# Fitting a nanobody to a mixed acidic and nonpolar surface

The glycine cleavage system H protein of *Deinococcus geothermalis* poses a problem of mixed chemistry. At the site considered here, strands carry acidic side chains among valines and tyrosines, with loops and helices alongside. A binder has to cover nonpolar surface while compensating the charged groups and backbone atoms that it takes away from water.

The target sequence is: MQTPPELKYAPSHEWLAPDGTVGISDFAQDQLGDVVYVELPEVGRVVTAGETVAVVESVKTASDIYAPASGTIVAVNEQLSGSPELVNQSPYTDGWLFRLDVTEESGELMDAEAYAAANG

The starting nanobody is: EVQLVESGGGVVQPGGSLRLSCAASGFTISSNSMYWYRQAAGIERELIASIYIDGKTFYVDSVKGRFTISRDNSENTMYLQMNSLRAEDTGLYYCAKRIEHFGLGPASRADYSYWGQGTLVTVSS

Co-folded model of the target and the binder:
């Protein structure tokens, strides 16, 4: 399981990059299985840390994606409409979900070491 | 209260067709992702088709090209058109809606879905 050290991680498995980009971890995509659909938020939406902002669905399950920070949605990954499998193939790069203009991070974010320890 | 009522099952010969209906009450189907599952004897329920809020669809390989999921938002009803039926399509067919938002974990979509009672489809010669 890869856990890039530059990212912060939520207990619910979202990662947050320094530039405000959000996705789900390599652990999370492995638990979901093959992703078939992603529901993305509208650009311009104001969100609060912990709020449901997206849904990722696989054949096995569906998962709500919670905002790891408060802020405004400034971009979404439009490629996921036609290529949802990017969430599995490149969870930290091409499989990103949305980007926030962050006003306040969640108090529950972990560094990569703590996240990896919590999830084995 | 959320209720889902499946109907349209029956006995058909191989190669035949059936149209299943899922009448929904207590929520609006156009605002929810909706699903068809089937359960053969001695096997776990398996997802076979999905229709999402934006109208996109998904089918598992075993039914792709033979089954069509659709909905009629004015009747709050979802359908499954099943063509070219085979003996292995025999089973109970359930429609489903996701009950709640949940994070990742061991629980599957099947564990947290509203279900109807199912409608039996039997494909036999």
């Amino acid at each position: 399981m890869q856990t890039p050290p530059e990212l912060k991680y939520a207990p619910s498995h979202e990662w947050l990059a320094p530039d405000g980009t959000v996705g789900i971890s390599d652990f999370a995509q492995d638990q979901l299985g093959d992703v078939v659909y992603v529901e993305l938020p509208e650009v311009g939406r104001v969100v609060t840390a912990g709020e449901t902002v997206a849904v990722v669905e696989s054949v096995k399950t569906a998962s709500d994606i919670y905002a790891p920070a408060s802020g405004t949605i400034v971009a979404v990954n439009e490629q996921l409409s036609g290529s949802p499998e990017l969430v599995n193939q490149s969870p930290y790069t091409d499989g990103w979900l949305f980007r926030l203009d962050v006003t306040e991070e969640s108090g529950e974010l972990m560094d990569a070491e703590a996240y990896a320890a919590a999830n084995g | 209260e959320v209720q889902l009522v499946e109907s349209g099952g029956g006995v058909v010969q191989p190669g035949g067709s059936l149209r299943l209906s899922c009448a929904a009450s207590g929520f609006t189907i156009s605002s929810n992702s909706m699903y068809w599952y089937r359960q053969a004897a001695g096997i776990e329920r398996e997802l076979i088709a999905s229709i999402y809020i934006d109208g996109k669809t998904f089918y598992v390989d075993s039914v792709k090209g033979r089954f069509t999921i659709s909905r009629d938002n004015s009747e709050n009803t979802m359908y499954l058109q099943m063509n070219s039926l085979r003996a292995e399509d025999t089973g109970l067919y359930y429609c489903a809606k996701r009950i709640e938002h949940f994070g990742l974990g061991p629980a599957s979509r099947a564990d947290y879905s509203y279900w109807g009672q199912g409608t039996l489809v039997t494909v036999s010669s």

All structures and binding changes below are a computational model's predictions, not laboratory observations. Numbering is sequential along each chain and follows no antibody scheme. Target residues are always labelled as such, and all others belong to the binder, whose three variable loops are CDR1, CDR2 and CDR3. Each trial mutates the running best, initially the starting nanobody, and is compared with it.

## Trial 1: F58K

Relative to the running best, F58K is predicted to weaken association with the target. In CDR2, F58 rests against target V36 and V59, whereas the lysine variant cannot be placed reliably. A likely reason is that a flexible, charged side chain is a poor substitute for a flat ring over two valines. F58 stays.

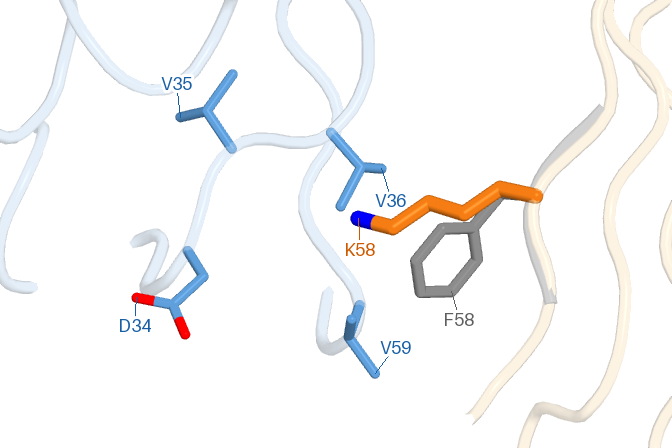
F58K near target V36 and V59, with the variant laid onto the earlier pose, the old side chain gray, the new one orange and target residues blue. Each close-up shows one of several predicted models, with close polar atoms joined by dashes; a bond that most other predictions lack is treated as absent in the text.

## Trial 2: R98H

Predicted binding with R98H worsens. R98, in CDR3, forms a salt bridge with target D64, and the histidine variant yields no trustworthy pose. Histidine is shorter and mostly neutral, so it probably lacks both the reach and the charge for this pairing. Arginine is retained.

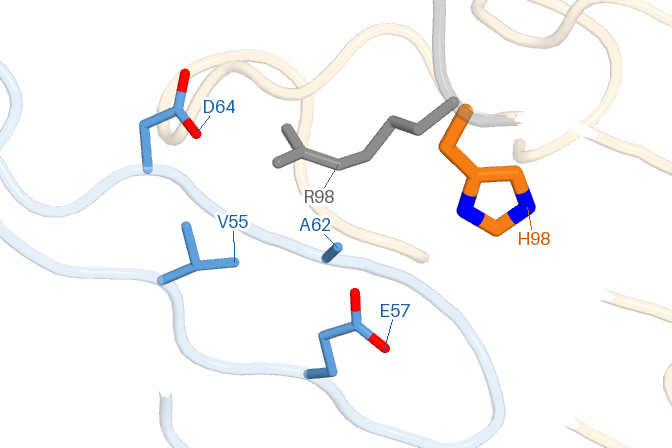
R98H, laid onto the earlier pose, near target V55, E57, A62 and D64.

## Trial 3: I53K and P106F

The model says I53K with P106F strengthens the interface. In CDR2, I53 only grazes target E39, while K53 lies against it and forms a salt bridge. In CDR3, P106 has no lasting contact, while F106 nestles among target H13, A28, Q31, L32 and S63, taking over the first three from L104. R98 also gains a salt bridge to target E57.

Charge pairing and burial of a ring are both plausible benefits, but this trial cannot separate them. Both mutations enter the running best.

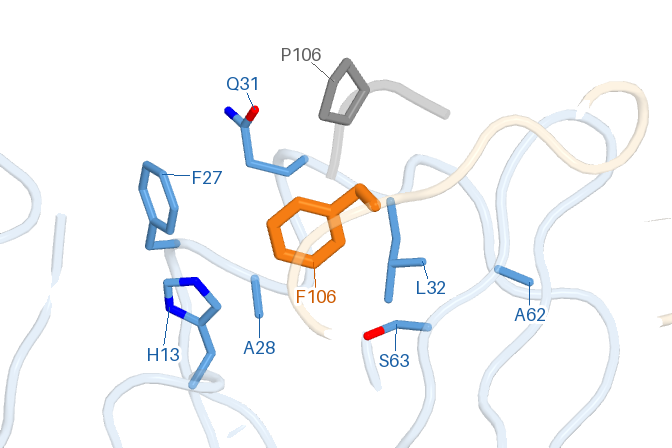
P106F among target H13, A28, Q31, L32 and S63, with the old binder laid onto the new pose.

## Trial 4: H101N

With H101N applied, binding is expected to be maintained. H101 in CDR3 brushes target T52 and D64. Asparagine hydrogen-bonds to the former and makes a backbone hydrogen bond with the latter. These bonds may merely repay the cost of shedding water, and the mutation is not carried forward.

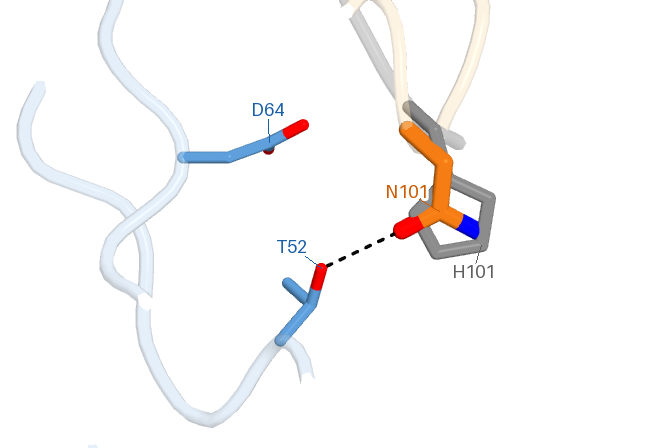
H101N beside target T52 and D64.

## Trial 5: S33H and E100Y

S33H with E100Y is a predicted loss for binding. S33 in CDR1 scarcely reaches target E39, while histidine hydrogen-bonds to it and leans on target Y37. Position 100 only skims target D64 in either form.

Elsewhere, K53 loses its packing against target E39, and F106 cedes target H13 and A28 to L104. Disturbing these contacts may cost more than the new ones return. Neither mutation is kept.

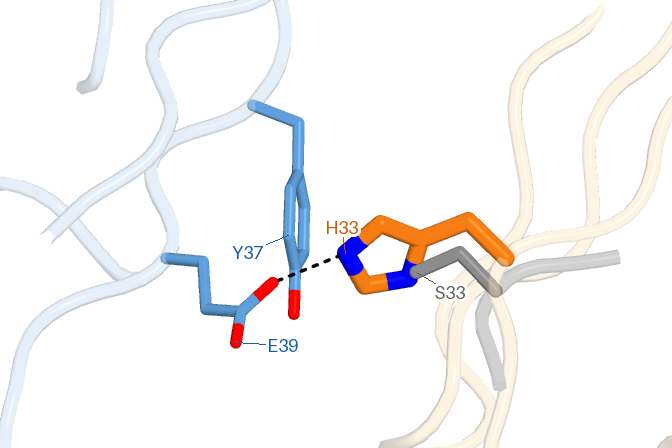
S33H beside target Y37 and E39.

## Trial 6: H101F and A107L

Compared with the running best, H101F with A107L weakens the modelled association. Position 101 remains at the fringe of the interface. A107 shares a backbone-to-backbone hydrogen bond with target A62, whereas L107 makes only glancing contact with target T61 and A62. Losing that bond may matter, though neither mutation is tested alone. Both are dropped.

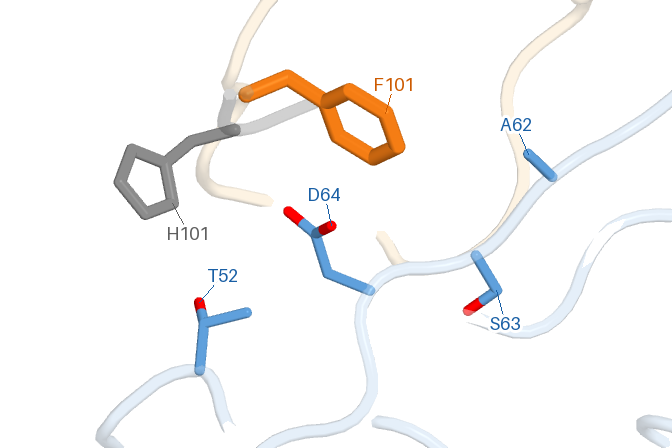
H101F near target T52, A62, S63 and D64.

## Trial 7: F58Y

Computed binding with F58Y holds. Tyrosine covers target V36 and V59 just as phenylalanine does. Together with the lysine result, this suggests that the ring does the work and the hydroxyl adds little. The running best keeps F58.

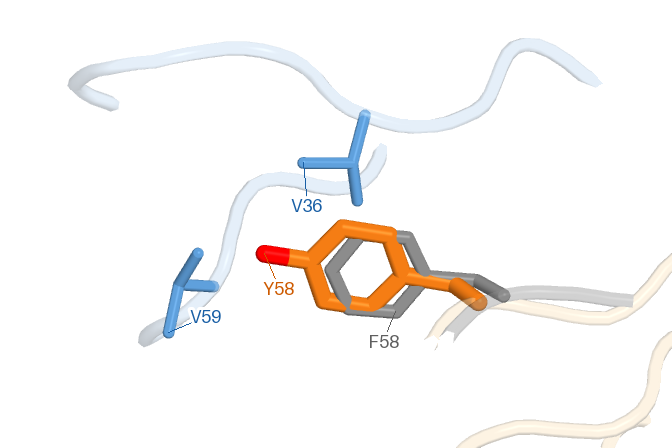
F58Y beside target V36 and V59.

## Trial 8: G105Q

According to the model, G105Q strengthens the interface. G105 in CDR3 offers only a backbone hydrogen bond to target S63. Glutamine reaches target S12 and Y66, packing against both and hydrogen-bonding to the serine's backbone. Its neighbour L104 gains backbone hydrogen bonds with target D64.

The added contacts apparently outweigh a new close approach between two negative charges, E100 and target E39. G105Q joins the running best.

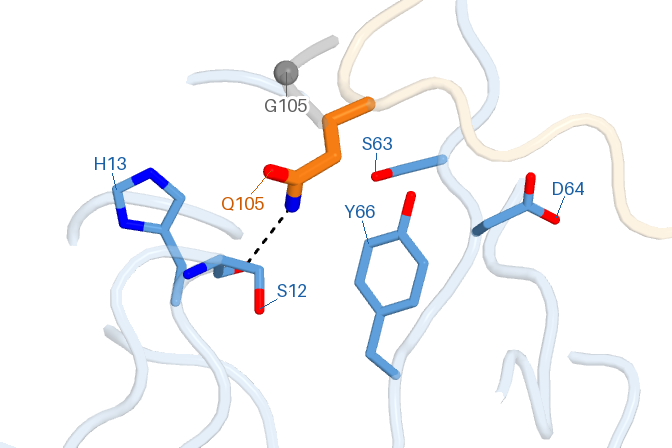
G105Q among target S12, H13, S63, D64 and Y66.

## Trial 9: R98K and L104H

With R98K and L104H applied, predicted binding is reduced. In the running best, R98 now pairs with target E39 and E57 and lies against target V55. Lysine keeps the charge but hardly engages either acid. H104 preserves the backbone-to-backbone bond with target D64 but loses a second hydrogen bond to it.

Arginine's longer reach and broad guanidinium group may be needed here, although L104H could share the blame. The pair is discarded.

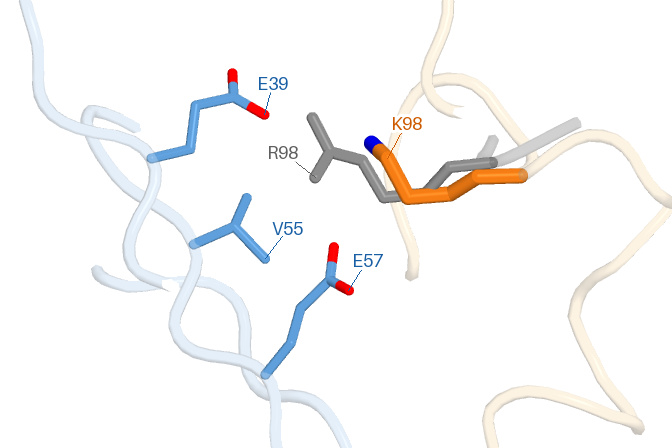
R98K near target E39, V55 and E57.

## Trial 10: Y112Q

Y112Q is binding-neutral in the model. Y112 in CDR3 sits against target A62 and hydrogen-bonds to target D64, while glutamine bonds to the backbone of target A62. Meanwhile R98 trades target E39 and E57 for target D64. The exchanges seem to balance, and Y112 stays.

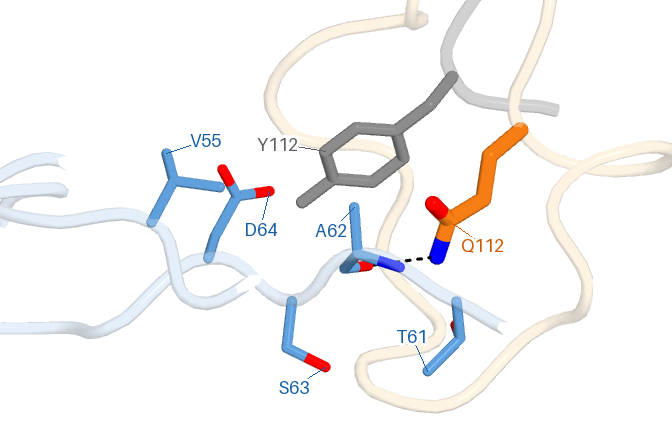
Y112Q near target T61, A62 and D64.

## Trial 11: R109Q and Y112R

Relative to the running best, R109Q with Y112R leaves the predicted association about the same. R109 in CDR3 makes a salt bridge with target E57 and hydrogen bonds to the backbone of target S58, V59 and K60. Glutamine keeps only a faint contact with target K60. R112 gives up the tyrosine's contacts and settles against target T61.

The contacts do not explain why so much can be lost at no apparent cost. Neither mutation is adopted.

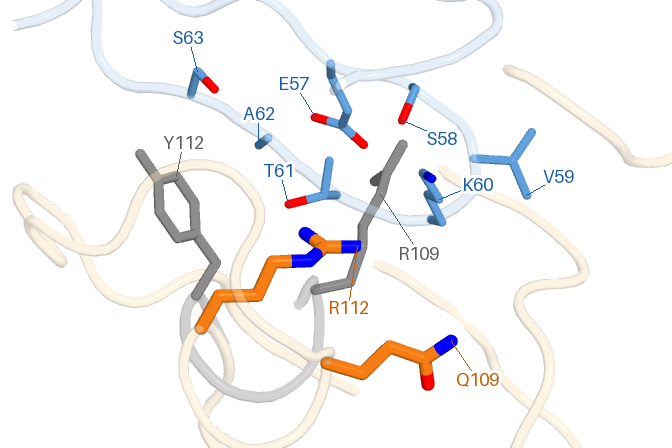
R109Q and Y112R along target residues E57 to S63.

## Trial 12: D54L and R98Y

Modelled binding with D54L and R98Y worsens. D54 in CDR2 touches and hydrogen-bonds to target Y37, while leucine finds no stable partner. Y98 rests on target A62, without arginine's salt bridges to target E39 and E57. Either loss of polar pairing could account for the result, and the running best is unchanged.

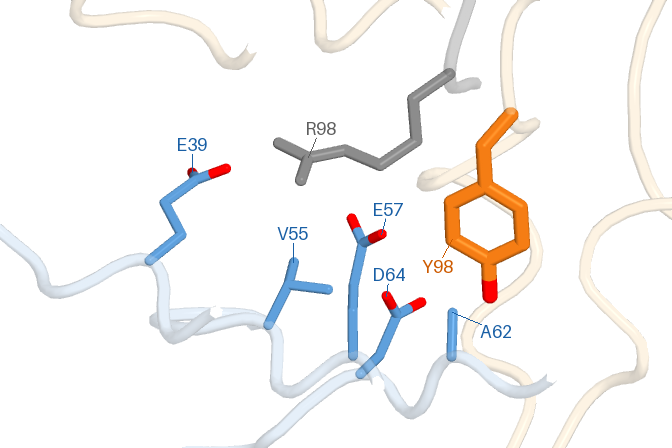
R98Y near target E39, V55, E57 and A62.

## Trial 13: A107W

The model says A107W leaves the interface about as strong as before. Tryptophan preserves the backbone bond to target A62 and adds packing against target V55 and A62 to D64. Small losses elsewhere, including the packing of Y35 against target E57, may offset this. Bulk at position 107 is therefore unlikely to explain trial 6 by itself. A107 remains.

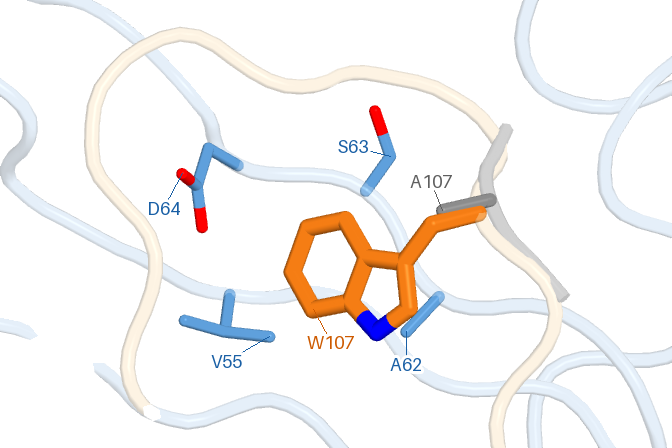
A107W beside target V55, A62, S63 and D64.

## Trial 14: F102L and Q105I

With F102L and Q105I applied, binding is predicted to be enhanced. F102 has a backbone hydrogen bond to target D64, which L102 only brushes. I105 replaces glutamine's hydrogen bond and packing with light contacts to target S12, H13, A62 to D64, and Y66.

These sparser contacts do not explain the gain. Branched isoleucine might restrain the loop usefully, but that is conjecture, and neither mutation is isolated. Both pass into the running best.

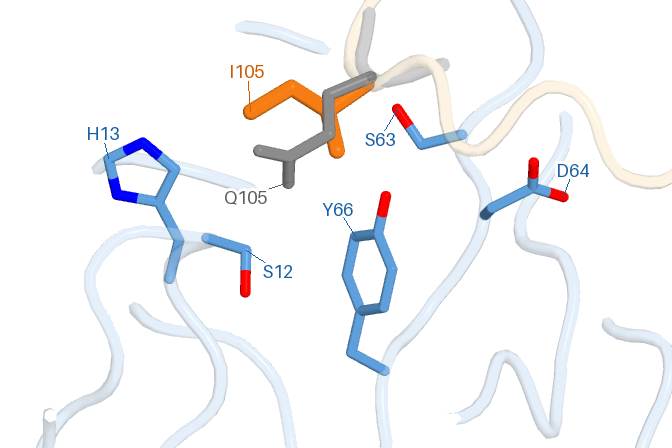
Q105I among target S12, H13, S63, D64 and Y66.

## Trial 15: F106R

F106R is a large loss for predicted binding. F106 fits against target H13, A28, Q31 and L32, whereas arginine leaves this patch and merely grazes target T61. L104 also loses its backbone bonds to target D64. The partly nonpolar patch probably accommodates a charge poorly, and the ring may also hold the nearby loop in place. F106 stays.

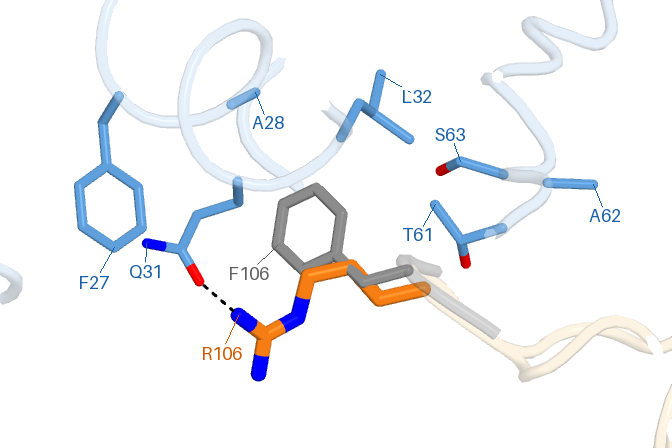
F106R with target A28, Q31, L32 and T61.

## Trial 16: S31N and L102V

Against the running best, S31N with L102V probably weakens the computed association. Position 31 in CDR1 has no consistent target contact in either form, and both leucine and valine at 102 only skim target D64. The contacts offer no explanation, and the pair is not kept.

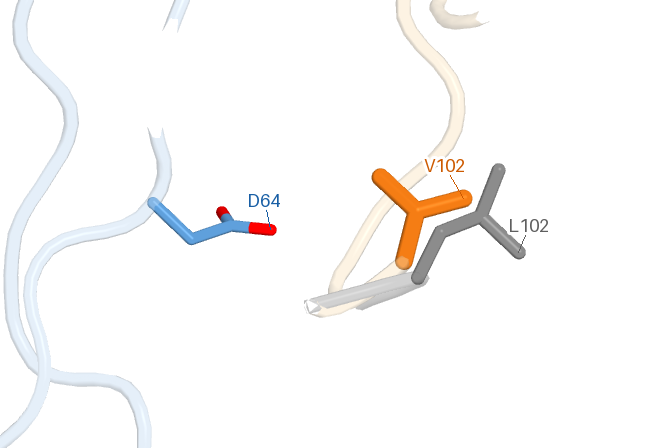
L102V beside target D64.

## The overall best design

The design from trial 14 is the best overall, differing from the start by I53K, F102L, G105I (by way of glutamine) and P106F. It is predicted to bind far better than the start, with moderate confidence in the modelled interface.

Its sequence is: EVQLVESGGGVVQPGGSLRLSCAASGFTISSNSMYWYRQAAGIERELIASIYKDGKTFYVDSVKGRFTISRDNSENTMYLQMNSLRAEDTGLYYCAKRIEHLGLIFASRADYSYWGQGTLVTVSS

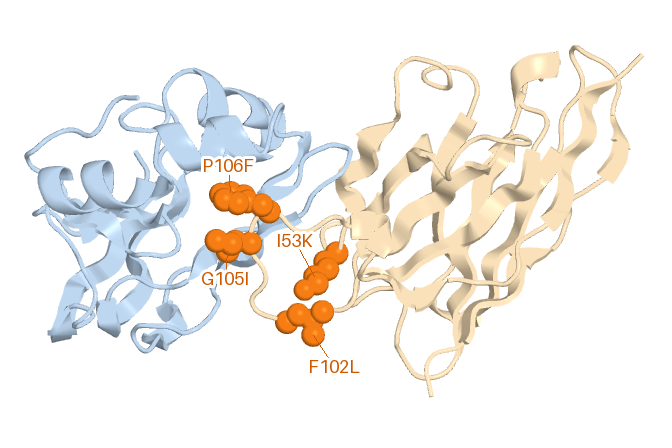
The final complex, with the target pale blue, the binder pale orange and the side chains that differ from the start as orange spheres.

## What this target wants from a binder

The predictions favor two aromatic anchors: phenylalanine at 106 against target H13, A28, Q31 and L32, and phenylalanine or tyrosine at 58 over target V36 and V59. For the target's acids, they favor arginine at 98, whose partners shift among target E39, E57 and D64. Lysine at 53 pairs with target E39, though its benefit is tested only alongside P106F.

In the final model, Y52, D54 and K56 gather around target Y37, while the CDR3 backbone at 103, 104, 106 and 107 hydrogen-bonds along target A62 to Y66. The predictions prefer glutamine to glycine at 105, and isoleucine there with leucine at 102 is better still. R109 makes many contacts, yet appears replaceable when Y112R accompanies the change.

The models argue against putting positive charge at either aromatic anchor, replacing R98, or adding contacts that disturb F106. Extra hydrogen bonds at 101 and extra bulk at 107 bring no predicted gain.